# Tuning a nanobody against an endospore appendage protein

The starting design is a nanobody that rests its three CDR loops and part of its framework on strands and loops of an endospore appendages core domain-containing protein from Bacillaceae. All structures and binding effects here are computed, not measured.

Target sequence: MASCSDCFDCFNTDTTVSCDFVKDKVCVGWSMPQGVNQDIYVTSGVNVFSSGFVAYDSGAAEFISVTFYNDGTQVGTPLIVYAGGSVSFTATNFTRIEVTVPDSEEGDISSGLVCLTPRYQVNCDAV

Starting nanobody: DVQLQASGGGSVQAGGSLRLSCVASQNINNFIVLGWYRQVPGSQRERVALIYDDNGDYAGSVEGRFTISRDNAKNSIYLQMNNLKPEDSAVYYCRALNTKSYWGQGTQVTVSS

Numbering runs sequentially along each chain, without an antibody scheme. The binder's V33, L50 and L97 gather around target F63, while its Y37, R47 and R95 engage target E62. CDR2 lies against target T77, I80 and Y82, and CDR3 reaches target G35 to N37, P102 and D103. Every change is made to the running best, initially this design.

## Candidate 1

Would the binder bind better or worse after Y52A, R95K and N98W?

Prediction: Much worse. No reliable pose emerges. In the binder, Y52 lies against target T77 and I80, R95 forms a salt bridge with target E62, and N98 grazes target T100 and P102. Losing a ring, shortening a cation and adding bulk could each contribute.

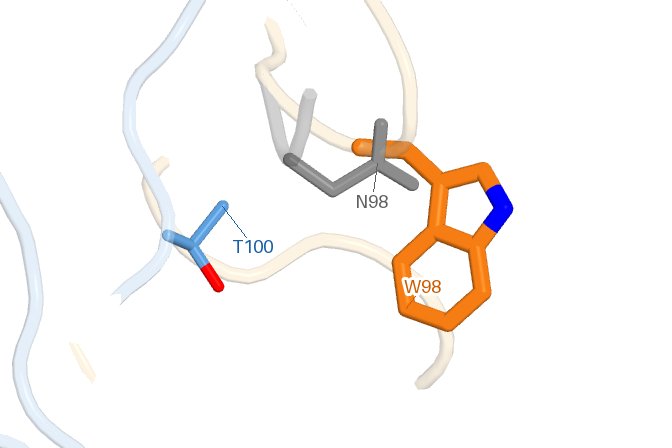
Binder change N98W near target T100, overlaid on the earlier pose, with the old side chain gray, the new one orange and target residues blue. In every panel, a dashed line is a polar contact in that particular model; the text goes by what most predictions agree on, which may be fewer bonds.

## Candidate 2

True or false: L50W, D57N and S101N weaken binding to the target.

Prediction: True, greatly, and the binder's placement becomes uncertain. Its L50 rests on target F63, D57 hydrogen-bonds to target Y82, and S101 brushes target D103. Tryptophan may crowd F63, and asparagine is a weaker acceptor than aspartate, but these effects cannot be separated.

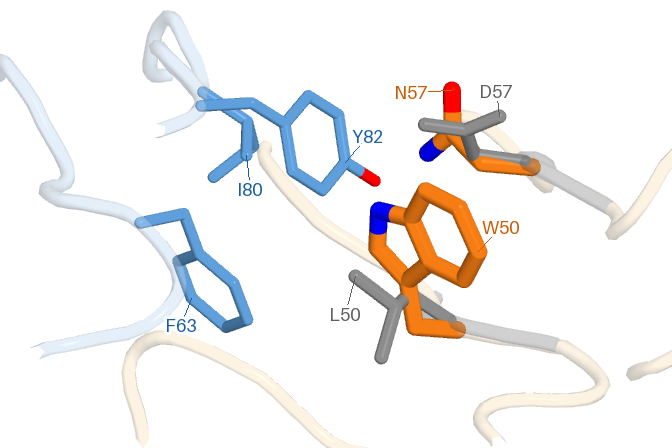
Binder changes L50W and D57N overlaid on the earlier pose, with target F63, I80 and Y82.

## Candidate 3

How would Y52D, D53T and L97A change the binder's engagement with the target?

Prediction: They weaken it sharply, leaving no dependable pose. Binder D53 hydrogen-bonds to target Q74 and touches T77. Binder Y52 covers target T77 and I80, and binder L97 covers target F63 and P102. Stripping hydrophobic surface from both patches is a plausible cause.

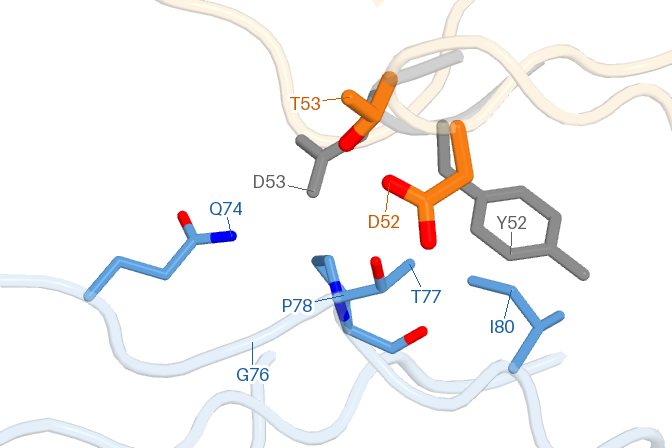
Binder changes Y52D and D53T overlaid on the earlier pose, near target Q74, T77 and I80.

## Candidate 4

Would the N98F variant bind the target better or worse than the running best?

Prediction: Far worse, with no trustworthy pose. Binder N98, in CDR3, only skims target T100 and P102, so lost contacts hardly explain it. Perhaps the loop needs a small polar residue to hold its shape, or has trouble accommodating a ring.

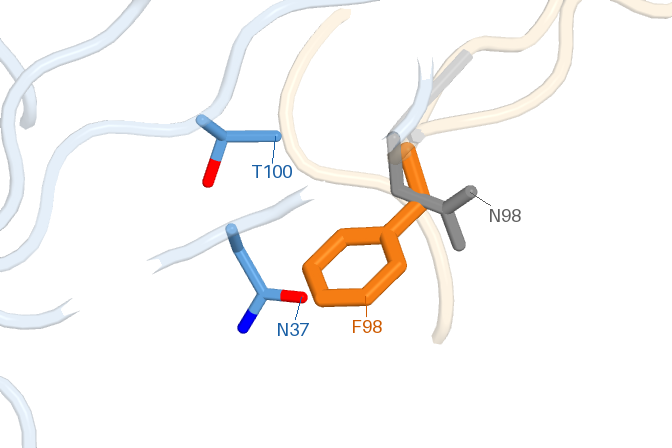
Binder change N98F with target N37 and T100.

## Candidate 5

Would the binder bind better or worse after L50V?

Prediction: Much worse. The binder no longer docks convincingly. Its L50, in CDR2, sits against the ring of target F63. Valine is also hydrophobic, but it is shorter and branches nearer the backbone, so it probably cannot fill the same space.

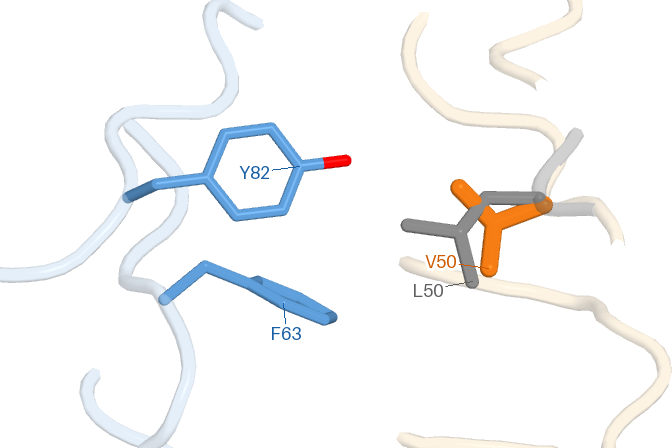
Binder change L50V overlaid on the earlier pose, with target F63 and Y82.

## Candidate 6

True or false: Y52D, R95Y and T99R make the nanobody a weaker binder.

Prediction: True, by a wide margin, and the pose is unresolved. The changes remove the binder ring beside target I80 and a positive partner of target E62. They also replace binder T99, which lies along target G35, V36 and N37. No single change can be blamed.

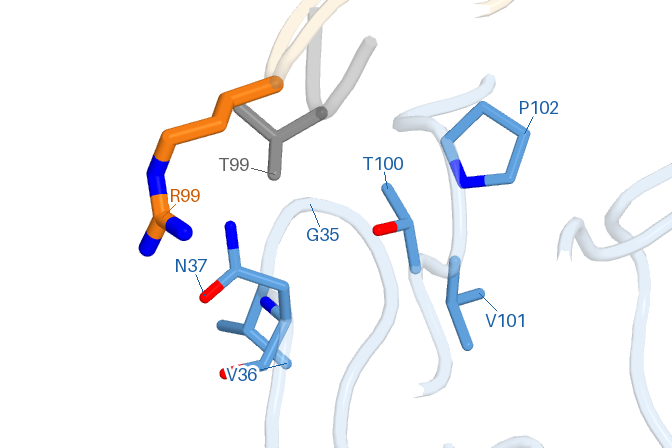
Binder change T99R overlaid on the earlier pose, near target G35 to N37 and T100 to P102.

## Candidate 7

How would S101T change the binder's engagement with the target?

Prediction: It strengthens engagement. Binder S101, in CDR3, makes only glancing contact with target D103. T101 hydrogen-bonds to that residue, with the backbones and side chains of both taking part. Threonine keeps the hydroxyl and adds a methyl group, which may steady a conformation suited to these bonds. S101T joins the running best.

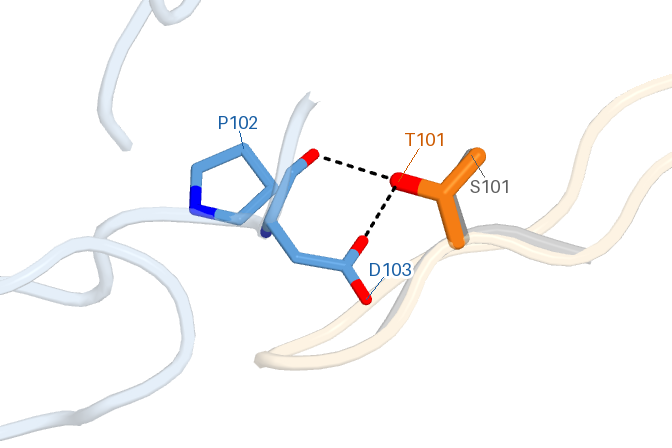
Binder change S101T with target P102 and D103.

## Candidate 8

Would the T99K variant bind the target better or worse than the running best?

Prediction: Neither; about the same. Binder K99 loses threonine's contact with target N37 but still lies along G35 and V36, and keeps the backbone-to-backbone hydrogen bond with target D103. That bond needs no particular side chain, which may explain the tolerance. The running best keeps T99.

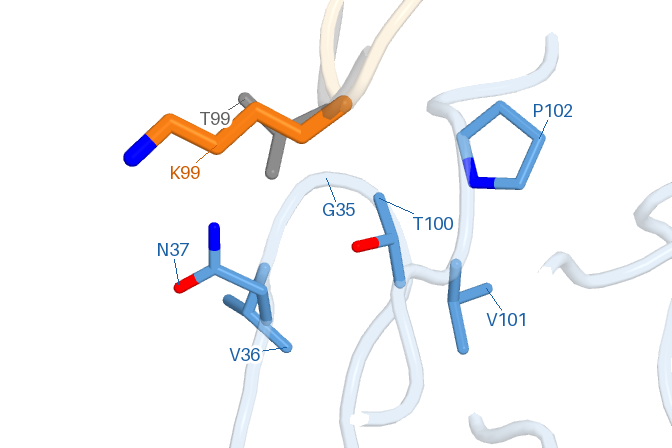
Binder change T99K with target G35 to N37 and T100 to P102.

## Candidate 9

Would the binder bind better or worse after D53R, T99I and T101P?

Prediction: Far worse, without a settled pose. Binder position 53 reverses its charge beside target Q74, and position 99 turns hydrophobic beside target V36. Proline at binder 101 lacks both a hydroxyl and a backbone NH, so disrupted bonding to target D103 is a likely contributor.

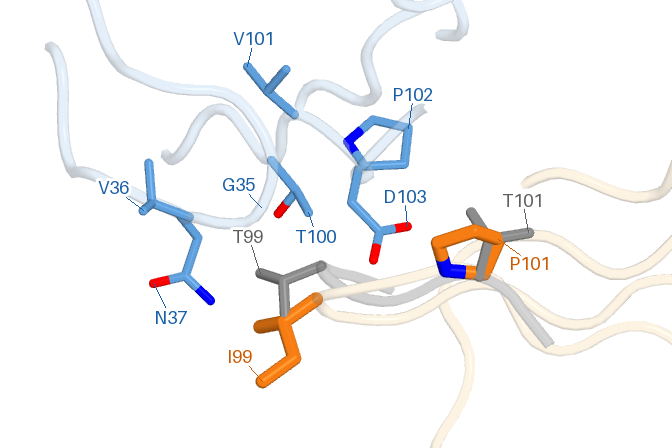
Binder changes T99I and T101P overlaid on the earlier pose, near target V36, P102 and D103.

## Candidate 10

True or false: N55L weakens binding to the target.

Prediction: True, severely, and no credible pose remains. In the running best, binder N55 in CDR2 hydrogen-bonds to target T77. Leucine is similar in size but its side chain cannot make that bond, suggesting that the amide matters for the contact or for the loop's shape.

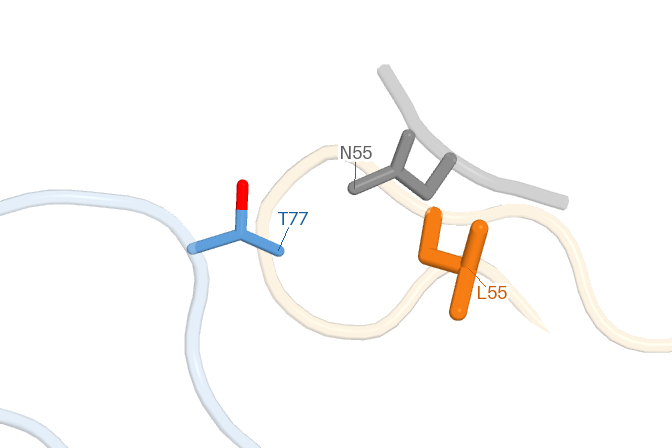
Binder change N55L overlaid on the earlier pose, with target T77.

## Candidate 11

How would Y52F change the binder's engagement with the target?

Prediction: It weakens engagement. Binder F52 rests against target T77 and I80 just as tyrosine does, so the contacts do not explain the drop. The hydroxyl is the only chemical difference and appears to contribute something. Y52 stays.

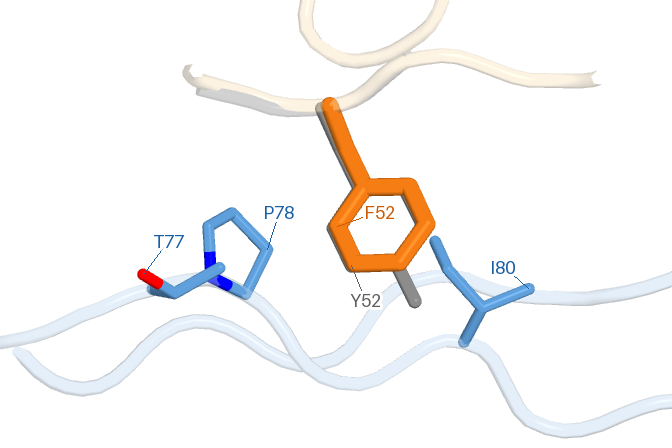
Binder change Y52F with target T77, P78 and I80.

## Candidate 12

Would a variant with I32V, R95P and N98Y bind better or worse than the running best?

Prediction: Much worse, with its position on the target in doubt. Valine trims binder I32, the CDR1 residue touching target P78 and T100. Proline removes binder R95's salt bridge to target E62. Tyrosine puts a ring at binder 98, where phenylalanine alone is already costly. All could contribute.

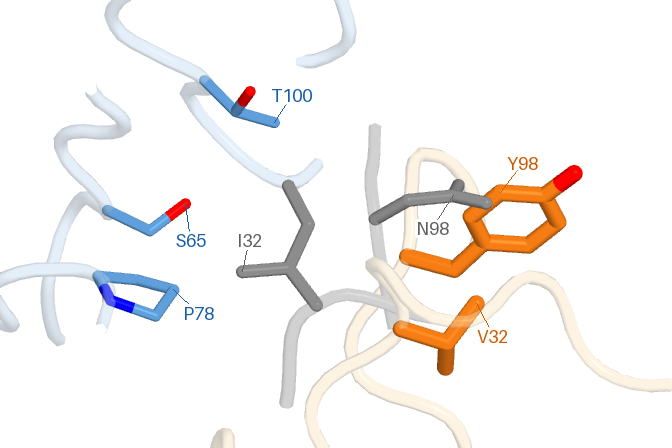
Binder changes I32V and N98Y overlaid on the earlier pose, with target S65, P78 and T100.

## Candidate 13

Would the binder bind better or worse after N55T, L97W and N98Y?

Prediction: Far worse, although a pose survives. Binder T55 merely brushes target T77, losing asparagine's hydrogen bond. Binder W97 still meets target F63 and P102, and binder Y98 gains a hydrogen bond to target N37. The lost bond or added CDR3 bulk may outweigh that gain.

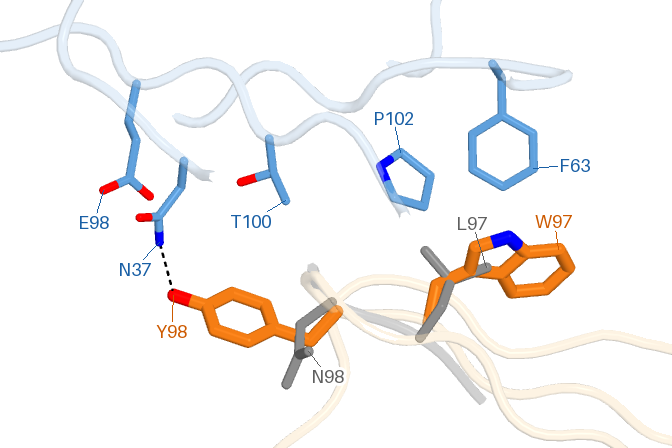
Binder changes L97W and N98Y near target N37, F63, T100 and P102.

## Candidate 14

True or false: D53S, T99M and T101G make the nanobody a weaker binder.

Prediction: True, much weaker, with no clear docking arrangement. The binder loses its carboxylate beside target Q74 and gains a longer side chain beside target V36. Glycine at binder 101 removes the hydroxyl facing target D103 and may loosen CDR3, though its share is unknown.

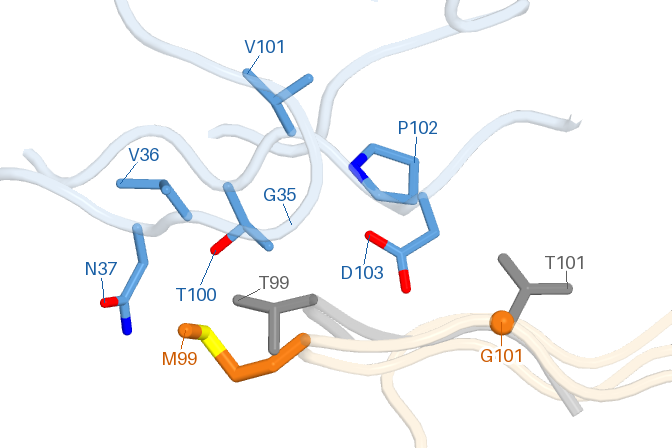
Binder changes T99M and T101G overlaid on the earlier pose, near target V36, P102 and D103.

## Candidate 15

How would D53Q, N55P and T101Y change the binder's engagement with the target?

Prediction: They weaken it greatly, and the pose becomes unreliable. All three replace binder residues that hydrogen-bond to the target, at Q74, T77 and D103 respectively. Proline may also distort CDR2, while tyrosine holds its hydroxyl much farther out than threonine does.

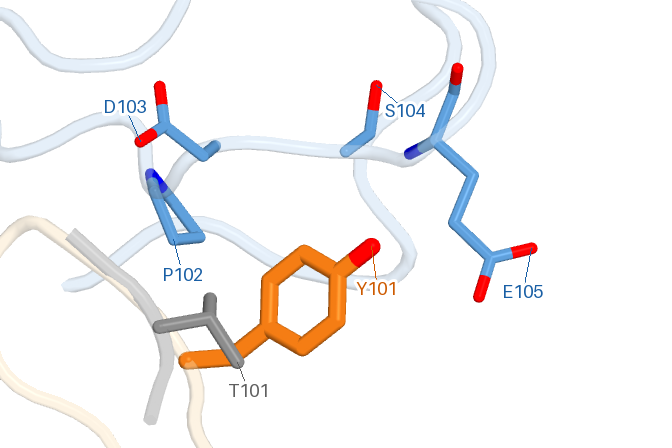
Binder change T101Y with target P102, D103, S104 and E105.

## Candidate 16

Would the D53G variant bind the target better or worse than the running best?

Prediction: Better. Binder G53 gives up the hydrogen bond to target Q74 and only grazes target T77. Binder Y52 also leaves T77, while binder V33 gains contact with target I80. Glycine's backbone freedom may let CDR2 settle more comfortably, and the Q74 bond appears dispensable. D53G is carried forward alongside S101T.

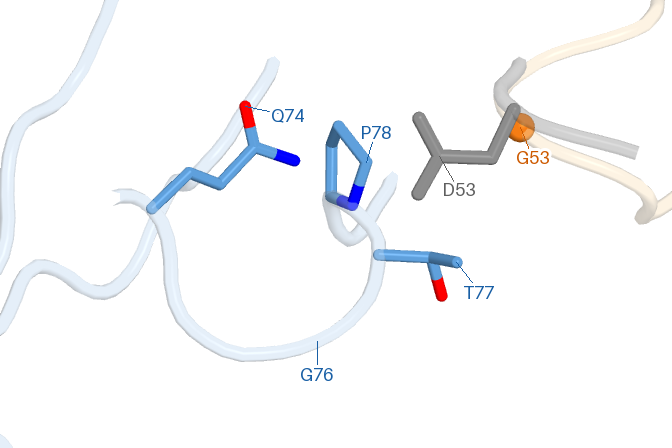
Binder change D53G with target Q74, G76, T77 and P78.

## Candidate 17

Would the binder bind better or worse after G56K, L97V and T99K?

Prediction: Better. Binder position 56 has no lasting target contact before or after. Binder V97 still meets target F63 and P102, and binder K99 keeps target G35, V36 and the D103 backbone bond while losing N37.

Elsewhere, binder I32 reaches target S65, binder Y52 reaches target L79, and binder D54's backbone hydrogen-bonds to target T77, while binder V33 leaves target I80. This suggests a subtle reseating that cannot be credited to any one change. All three are kept.

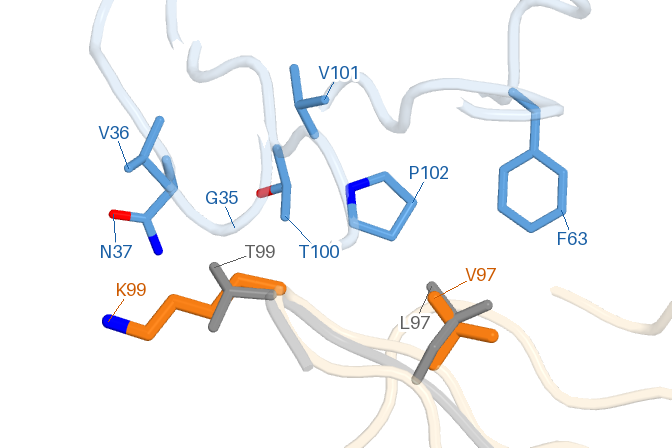
Binder changes T99K and L97V near target G35, V36, F63 and P102.

## The resulting design

Candidate 17 is the best overall, carrying D53G, G56K, L97V, T99K and S101T. It is predicted to bind far better than the start, and its interface is modelled with confidence.

Final nanobody: DVQLQASGGGSVQAGGSLRLSCVASQNINNFIVLGWYRQVPGSQRERVALIYGDNKDYAGSVEGRFTISRDNAKNSIYLQMNNLKPEDSAVYYCRAVNKKTYWGQGTQVTVSS

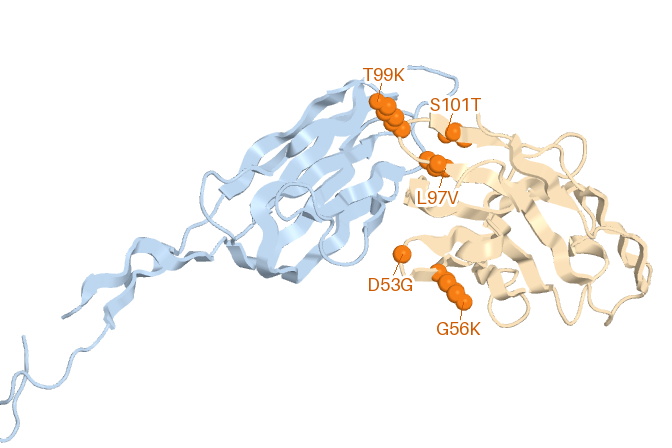
The whole final complex, with the target pale blue, the binder pale orange and side chains that differ from the start as orange spheres.

## What this target wants from a binder

The predictions favor closely fitted hydrophobic side chains around target F63: binder V33, leucine rather than valine at 50, and valine or leucine at 97. Binder I32 covers target S65, P78 and T100, and tyrosine is preferred to phenylalanine at binder 52, beside target L79 and I80.

The favored designs all meet target E62 with binder R47, R95 and Y37, and target Y82 with binder D57, although none of these is tested alone. Target D103 is best served by threonine at binder 101 and a backbone bond from binder 99, where threonine or lysine fits. Near target T77, the predictions favor glycine at binder 53 and asparagine at 55.

They argue against aromatic rings at binder 98, leucine at 55 and shortening L50. Every candidate that replaces binder R95 or T101 also fares badly, though always with other changes present.